# Side-chain recognition between an antibody Fv and a thioredoxin family protein

The target, a bacterial thioredoxin family protein: MLKIQVVGSGCPSCQKLEAVCREIVSENQMEAEIEKITDFHQFADLGILLTPGLLINGKVASMGKIPVKATIKSWLDAANQ

The starting antibody Fv: VH: QVQLVQSGAEVKKPGASVKVSCKASGYTFTDHDINWMRQAPGQGLEWMGFIIIELSITTYADKFQGRVTFTLDTSISTAYMELSRLRSDDTAVYYCARGGGGDEYFGAFDIWGQGTLVTVSS VL: DVVMTQSPLSLPVTLGQPASISCRSSQSYPLQLWRLHLHWYLQKPGQSPQLLIYEASKRASGVPDRFSGSGSGTDFTLKISRVEAEDVGVYYCMQTVQSPITFGQGTKLEIK

Predicted structure:
């Protein structure tokens, strides 16, 4: 089961990243848990200095941007193996 | 050439609804989000929410949840904002603005519509 | 909600003199977090707001270099090195760190 964490205090870009992740998981029928992390006190401990942040299976995949959908899918495919 | 053109001014009675249109031109409509703001006379700006056009996903500020609806007609590159159960304190200029685009992170609104005055009076 | 508090609310300025507008957030975030999420707008009389500074310090296209933005912790500043007549209007800061997006109350700049 993939663990996807979308990190941000509810900013519009954070909501867009979450929506893209949910779409990829749904379209590819992946077994995944998507968690929103909105408490900024947790961000530094997760390694996130810029929002939106994305963690896949506890590892920081990106921060401060919304990666293209194909890139996120590639990361999820790699992590799902 | 990039612009957002809004529908004209409206006068409404309390309890009615209003639907404001925001037509985009000069760019690919689905590459950007549309944010809605309002500004009461002599007051500051208030964010109402946004719509992710590519995904047709809406987010409403809590203050407006249950009264506002954002919709799209992508065939004519147009976004709509409908506010229901109008009150006199809903009198304001309503703005649409273009935000976030493509695969890049955007927080700013670089293009704004001209504004639509909605007056709610008995 | 993050409250953005601007100071001053009214700013009369002599032509050619510098001006400074402050914006303070009710939440404290690391400086790097705010860099992407603090923006400034100018609303000239009778017009829609227009983007002036984005990402705390970057000038939008066509904005003169007499405008600059900076910030530290909860405090952010817009500076105009030499005020000109076309700078008249209401200045707003906007945060996009946290939903809902919020604006400062506005600072009305006038020529005295």

The site combined target loops (Ser9 to Cys11, Leu49 to Pro52 and Gly64 to Ile66) with a helical surface running from Pro12 to Glu23 and the helical residues Phe40, Phe43 and Lys69. It offered nonpolar patches, charged side chains and backbone groups able to form hydrogen bonds.

The structures and outcomes described here were computed predictions, unverified by experiment. Each mutant was made from and compared with the best design up to that point, called the parent sequence. Numbering is sequential along each chain, and residues named without a heavy-chain or light-chain label belong to the target.

## CDR-H3 and CDR-L1 at Ser13 and the Leu50 loop

The first mutant combined heavy-chain Y105H with light-chain L36F, and its predicted target engagement was reduced. In the parent sequence, heavy-chain Tyr105 had rested against Ser13, and light-chain Leu36 against Leu50 and Gly64. The mutant could not be placed reliably on the target, so no new contacts could explain the decline. Neither swap was kept.

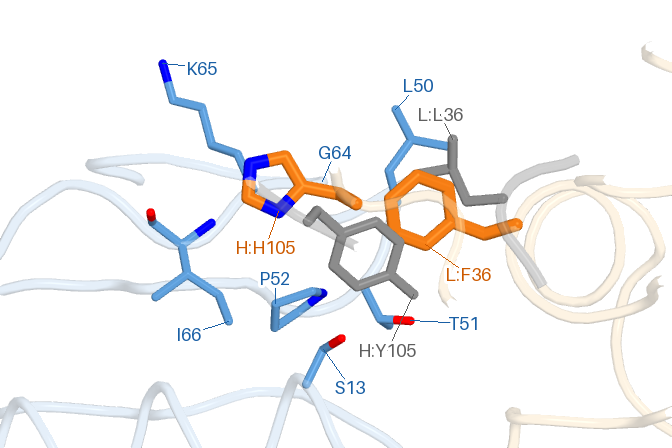
Light-chain L36F and heavy-chain Y105H near Ser13, Leu50 and Gly64, with old side chains in gray, new ones in orange and target residues in blue. Only one of the repeated predictions is pictured each time, with dashes for its possible hydrogen bonds; only those that persist from model to model count as bonds in the text.

Predicted affinity after heavy-chain Y105I stood about level with that of the parent sequence, which was retained. Isoleucine gave up the contact with Ser13 and found no lasting replacement. The tyrosine therefore seemed dispensable, and its loss alone was unlikely to explain the previous mutant.

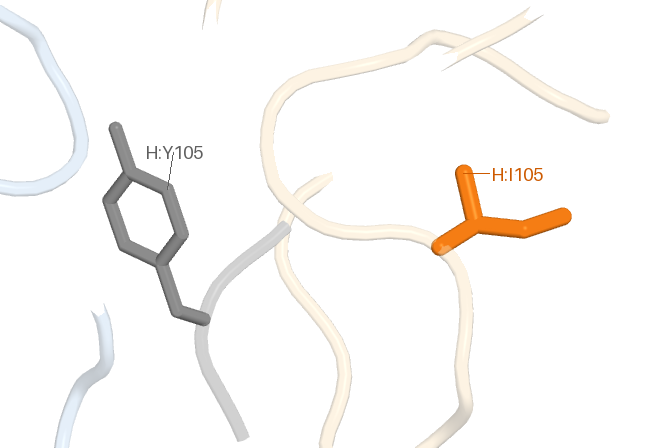
Heavy-chain Y105I, with the old binder laid onto the new pose and no target residue near enough to draw.

Relative to the parent sequence, light-chain L33I and L36Q strengthened the modelled association. At position 33, leucine had touched Leu50 and Thr51, whereas isoleucine lay against Phe43 and Thr51. At position 36, glutamine left Gly64, kept Leu50 and added both packing against Thr51 and a hydrogen bond to its backbone. An amide can satisfy a backbone polar group as leucine cannot, which may have helped, although the swaps were not separated. Both entered the parent sequence.

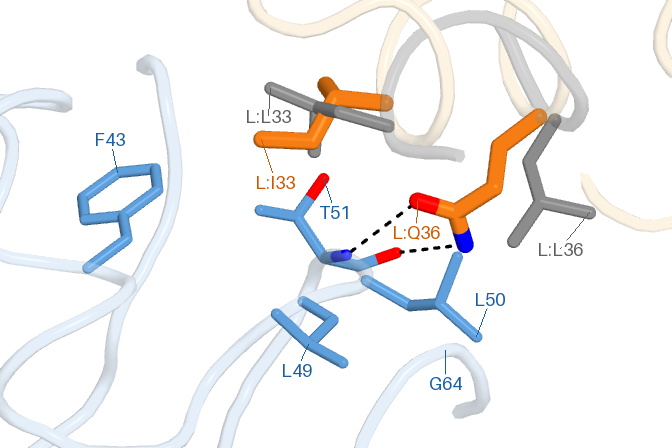
Light-chain L33I and L36Q beside Phe43, Leu50, Thr51 and Gly64.

## The Pro12 helix and the Phe40 patch

With heavy-chain T59L and light-chain S28E and Y29R, the computed grip was hardly tighter or looser than before. Heavy-chain Leu59 settled against Gln15, which threonine had only grazed, while light-chain position 28 remained at the fringe of Phe40. Light-chain Arg29 kept the tyrosine's packing against Phe40 and met Ser9 through a hydrogen bond instead of packing. Arginine's long, flat-ended side chain may have stood in for the ring. The swaps were not carried forward.

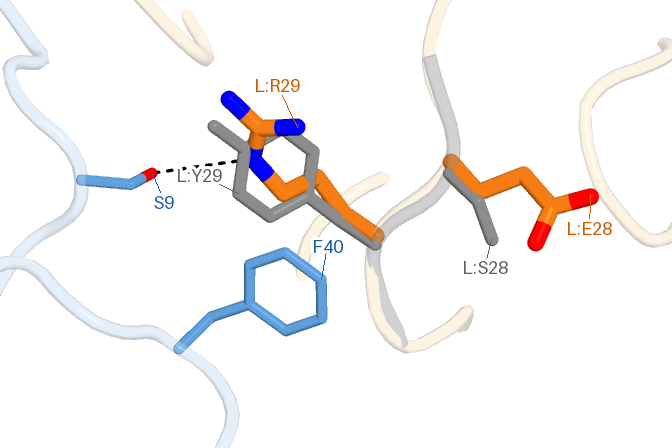
Light-chain Y29R and S28E beside Ser9 and Phe40.

For heavy-chain F50W with light-chain T96V, binding was expected to fall. Tryptophan extended the phenylalanine's contact with Pro12 to Cys11 and Gln15 and hydrogen-bonded to the latter, while light-chain position 96 stayed marginal. However, heavy-chain Asp33 lost its packing and salt bridge with Lys16, which paired with heavy-chain Glu54 instead, and heavy-chain Leu55 left Val20. The larger ring may have gained its contacts at its neighbours' expense. Both swaps were dropped.

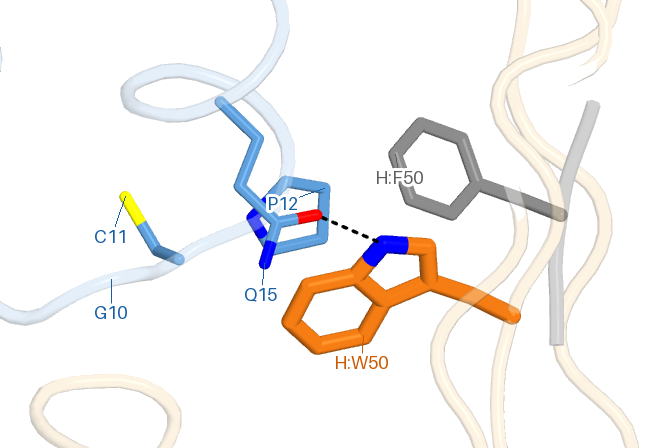
Heavy-chain F50W beside Gly10, Cys11, Pro12 and Gln15.

Heavy-chain D33I and I52E greatly reduced predicted target engagement and were not kept. Isoleucine at position 33 touched Pro12 in place of the aspartate's salt bridge to Lys16. Glutamate at position 52 still lay against that lysine and now formed a salt bridge with it, as did heavy-chain Glu54. Elsewhere, heavy-chain Gly100 lost Lys16, heavy-chain Phe106 lost Ile66 and light-chain Ile33 lost Thr51. Merely supplying negative charge near the lysine appeared insufficient to replace the original arrangement.

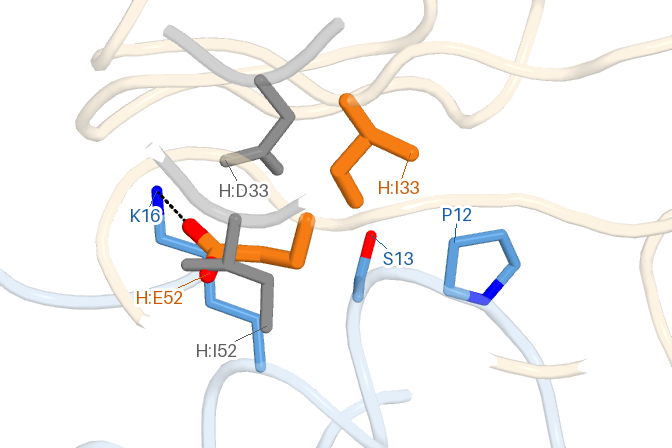
Heavy-chain I52E and D33I beside Pro12, Ser13 and Lys16.

After heavy-chain G100E and light-chain Y29L, computed affinity stood far below that of the parent sequence, and both were discarded. The glycine's backbone had hydrogen-bonded to Lys16, and the tyrosine had covered Ser9 and Phe40. Glycine permits loop shapes that other residues resist, and leucine lacks an aromatic face, so either swap could have been costly. With no dependable bound structure, the cause remained open.

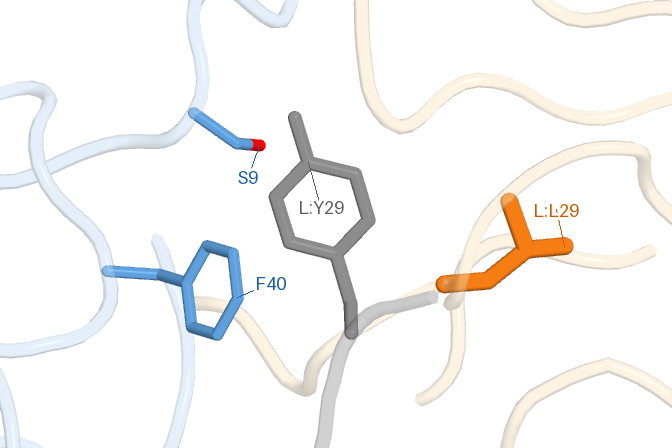
Light-chain Y29L near Ser9 and Phe40, with the mutant laid onto the earlier design's pose.

## Around Ser13, Lys16 and Ile66

Relative to the parent sequence, heavy-chain F106Y and light-chain Q32L weakened the predicted association and were set aside. Tyrosine preserved the phenylalanine's contacts with Ser13, Pro52, Lys65 and Ile66 and added hydrogen bonds to Ser13. Leucine leaned on Leu49, which glutamine had only brushed. Against these gains, heavy-chain Gly100 lost its bond to Lys16. Burying a hydroxyl may have cost more than its bonds repaid, but the contacts gave no clear explanation.

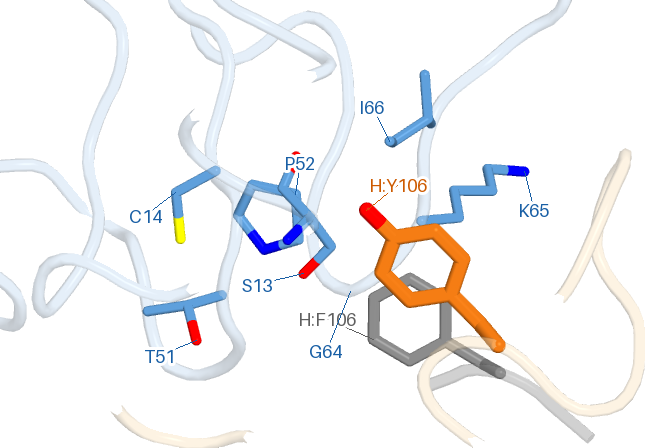
Heavy-chain F106Y among Ser13, Pro52, Lys65 and Ile66.

The heavy-chain I52W mutant's modelled grip was about as tight as before. Tryptophan kept the contact with Lys16 and reached Val20. Among the surrounding shifts, heavy-chain Thr59 gained a bond to Gln15, but heavy-chain Leu55, Gly100 and Phe106 lost contacts with Ala19, Lys16 and Lys65, respectively. Gains and losses seemed to cancel, and isoleucine stayed.

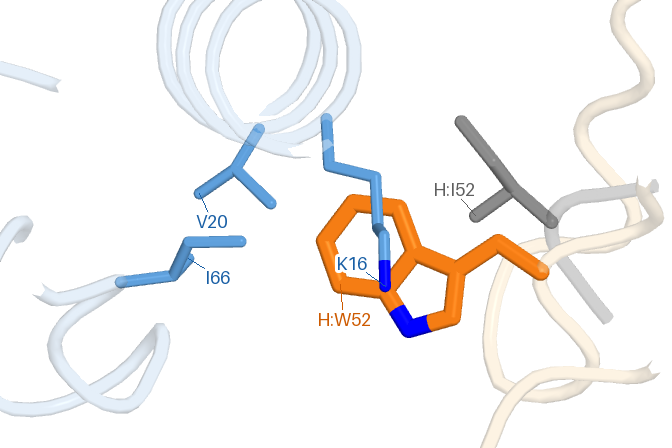
Heavy-chain I52W beside Lys16, Val20 and Ile66.

## The light chain at the Ser9 and Thr51 loops

For light-chain T96H, binding was expected to hold. Threonine had skimmed Cys11 and Pro12, and histidine did little more, also grazing Ser13. Neighbouring contacts shifted without a clear net effect, as might suit a peripheral position. The parent sequence was unchanged.

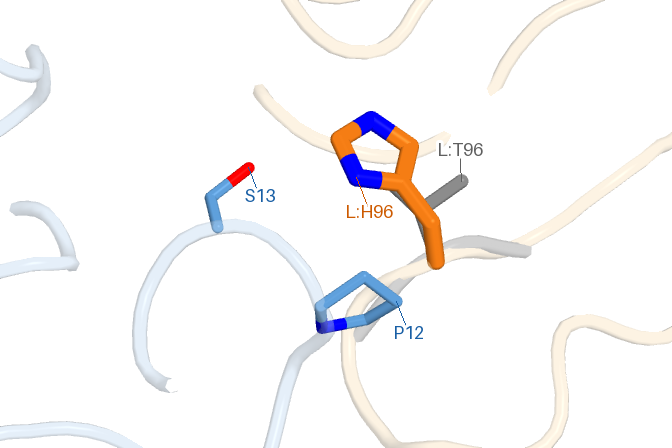
Light-chain T96H beside Pro12 and Ser13.

Light-chain V97L left predicted target engagement comparable to that of the parent sequence and was not adopted. Leucine retained the backbone hydrogen bond to Ser9, packed against that residue and added a backbone-to-backbone bond with Cys11. These gains may have been offset as heavy-chain Leu55 left Glu23 and heavy-chain Phe106 left Ile66.

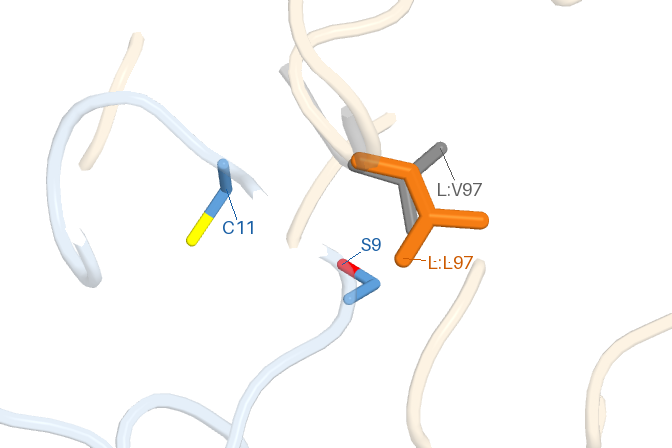
Light-chain V97L beside Ser9 and Cys11.

Modelled affinity after light-chain Q36V, V97I and S99D stood below that of the parent sequence. Valine at position 36 still touched Leu50 but could not reproduce glutamine's bond to the Thr51 backbone, which light-chain His37 now engaged. Position 97 kept its bond to Ser9, while aspartate at position 99 exchanged serine's backbone pairing with Gly10 for a bond to Gln15. Either lost bond could have mattered. None of the swaps was retained.

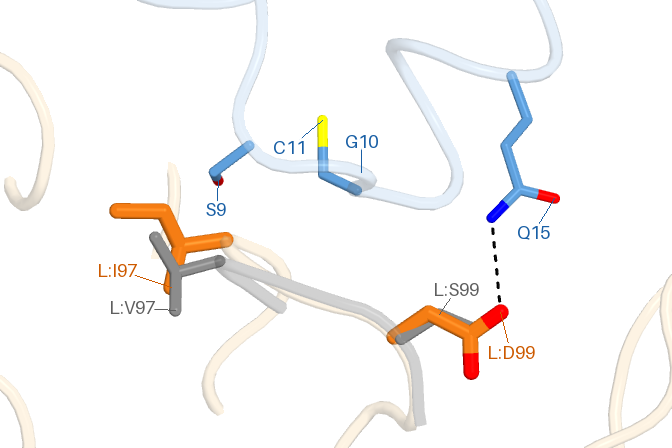
Light-chain S99D and V97I beside Ser9, Gly10, Cys11 and Gln15.

## CDR-H2 and the light-chain loops

Relative to the parent sequence, heavy-chain T58P strengthened the computed association and was carried forward. Neither threonine nor proline made a persistent contact with the target, so contacts did not explain the gain. Proline restricts the backbone and may have steadied CDR-H2 in a suitable shape.

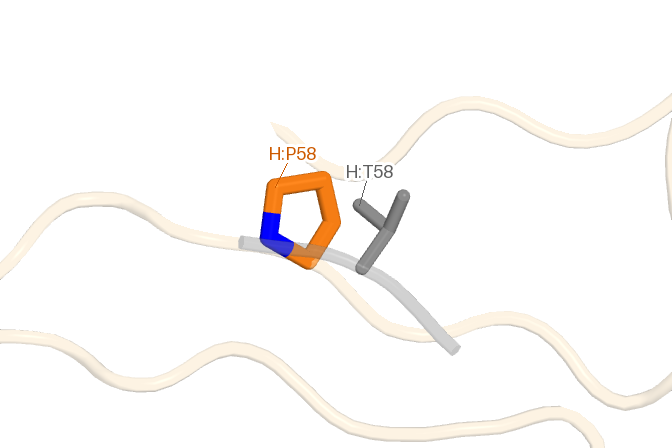
Heavy-chain T58P, with no target residue near enough to draw.

With heavy-chain E54S and light-chain Q36L and V97L, the predicted grip was looser than before, and the parent sequence stood. Serine lost glutamate's glancing contact with Lys69. Light-chain Leu36 lay against Leu50 and Gly64 without bonding to the Thr51 backbone, while light-chain Leu97 added packing against Ser9. Because V97L alone had made little difference earlier, suspicion fell on the missing glutamine, although E54S could not be excluded.

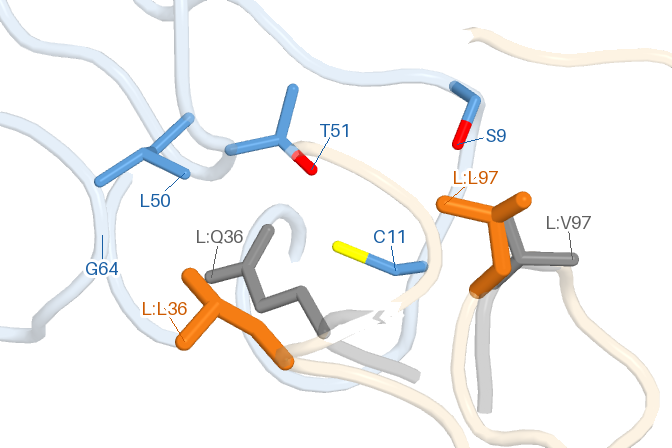
Light-chain Q36L and V97L beside Ser9, Cys11, Leu50, Thr51 and Gly64.

For heavy-chain I57K and G99T with light-chain I101V, binding was expected to rise, and all three joined the parent sequence. Lysine rested against Ala19, which isoleucine had scarcely reached. Heavy-chain position 99 had no stable target contact before or after, and the smaller light-chain Val101 preserved the contact with Pro12. Lysine's longer reach offered one explanation, but indirect effects of the other swaps were also possible.

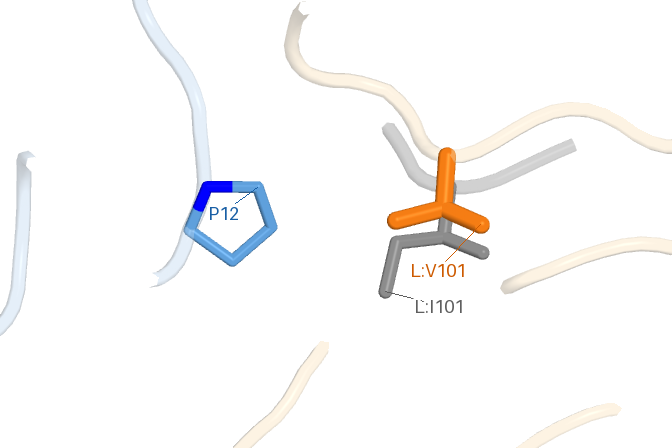
Light-chain I101V beside Pro12.

Heavy-chain I52L with light-chain V97I reduced modelled target engagement, and neither was kept. Leucine met Lys16 as isoleucine had, and light-chain Ile97 retained the bond to Ser9 while adding a backbone pairing with Cys11. These contacts did not account for the decline.

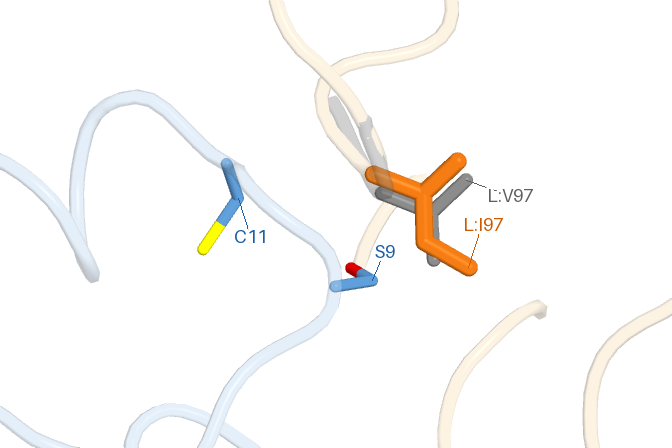
Light-chain V97I beside Ser9 and Cys11.

## The surface around Thr51 and Pro52

Predicted affinity after heavy-chain F50M and F106S and light-chain P30Y stood far below that of the parent sequence, which was retained. Methionine maintained the contact with Pro12, but serine lost all of the phenylalanine's packing across Ser13, Pro52, Gly64, Lys65 and Ile66. Light-chain Tyr30 gave up proline's contact with Phe40 and only brushed Ala44 and Leu49, while light-chain Tyr29 left Ser9. Removing the broadly engaged ring at heavy-chain position 106 was a plausible cause, though it was not tested alone.

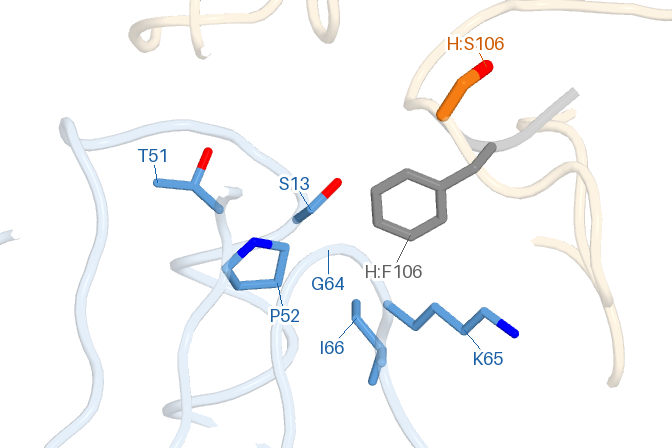
Heavy-chain F106S among Ser13, Pro52, Gly64, Lys65 and Ile66.

Relative to the parent sequence, light-chain I33N and H37Y greatly weakened the predicted association and were rejected. Asparagine traded isoleucine's packing against Phe43 and Thr51 for contact with Leu50, while tyrosine kept histidine's contacts with Cys11 and Thr51. Both newcomers bonded to the Thr51 backbone, whereas light-chain Gln36 lost its own bond there and its contact with Leu50. Heavy-chain Phe106 also left Ile66. The added polar groups may have competed for a backbone that was already satisfied.

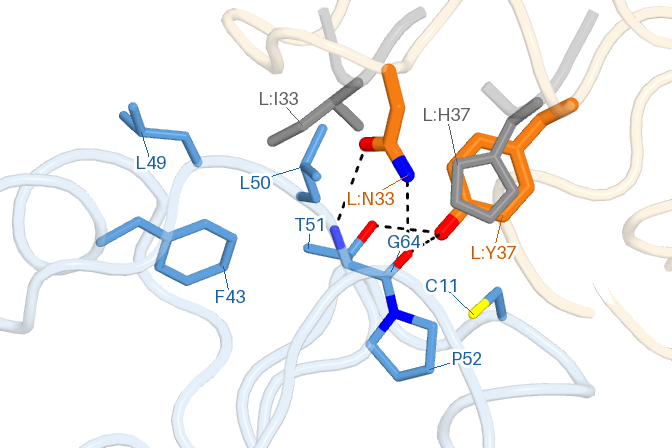
Light-chain I33N and H37Y beside Cys11, Phe43, Leu50 and Thr51.

## The interface as a whole

The best design carried heavy-chain I57K, T58P and G99T and light-chain L33I, L36Q and I101V. Its predicted binding was far better than that of the starting Fv, and its interface was modelled with confidence.

The final sequence: VH: QVQLVQSGAEVKKPGASVKVSCKASGYTFTDHDINWMRQAPGQGLEWMGFIIIELSKPTYADKFQGRVTFTLDTSISTAYMELSRLRSDDTAVYYCARTGGGDEYFGAFDIWGQGTLVTVSS VL: DVVMTQSPLSLPVTLGQPASISCRSSQSYPLQIWRQHLHWYLQKPGQSPQLLIYEASKRASGVPDRFSGSGSGTDFTLKISRVEAEDVGVYYCMQTVQSPVTFGQGTKLEIK

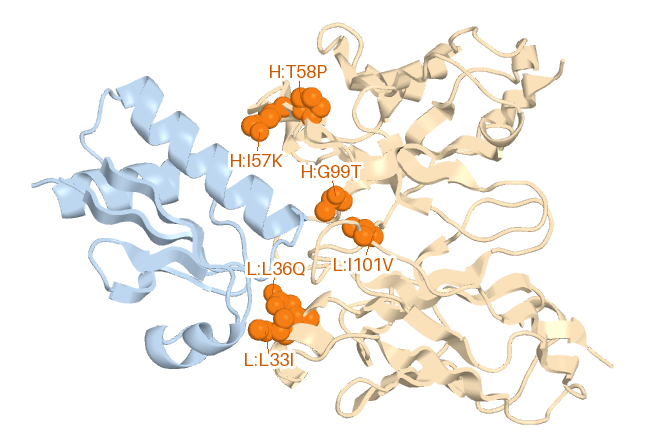
The final complex, with the target in pale blue, the binder in pale orange and side chains that differ from the start as orange spheres.

At the Thr51 loop, the predictions favored nonpolar packing alongside well-placed polar groups: light-chain Ile33 against Phe43, light-chain Gln36 bonded to the Thr51 backbone, and light-chain His37 meeting Cys11 and Thr51. They also favored a plain aromatic ring at heavy-chain position 106, spanning Ser13, Pro52 and Gly64 to Ile66. Light-chain Tyr29 and Pro30 covered Phe40, and the backbones of light-chain Val97 and Ser99 held Ser9 and Gly10.

Along the helix, the preferred arrangement paired Lys16 with an acidic heavy-chain Asp33 and a nonpolar heavy-chain Ile52, for which tryptophan served about equally. Heavy-chain Phe50 and light-chain Val101 provided hydrophobic cover for Pro12, and heavy-chain Leu55 and Lys57 lay over Ala19, with proline favored at heavy-chain position 58.

The predictions disfavored combinations that replaced the amide at light-chain position 36 with a hydrocarbon, relocated the Lys16 salt bridge, removed or hydroxylated the ring of heavy-chain Phe106, or crowded Thr51 with further polar groups. Replacing heavy-chain Gly100 and light-chain Tyr29 together was also strongly disfavored. Added contacts were a poor guide to predicted binding when they displaced existing ones.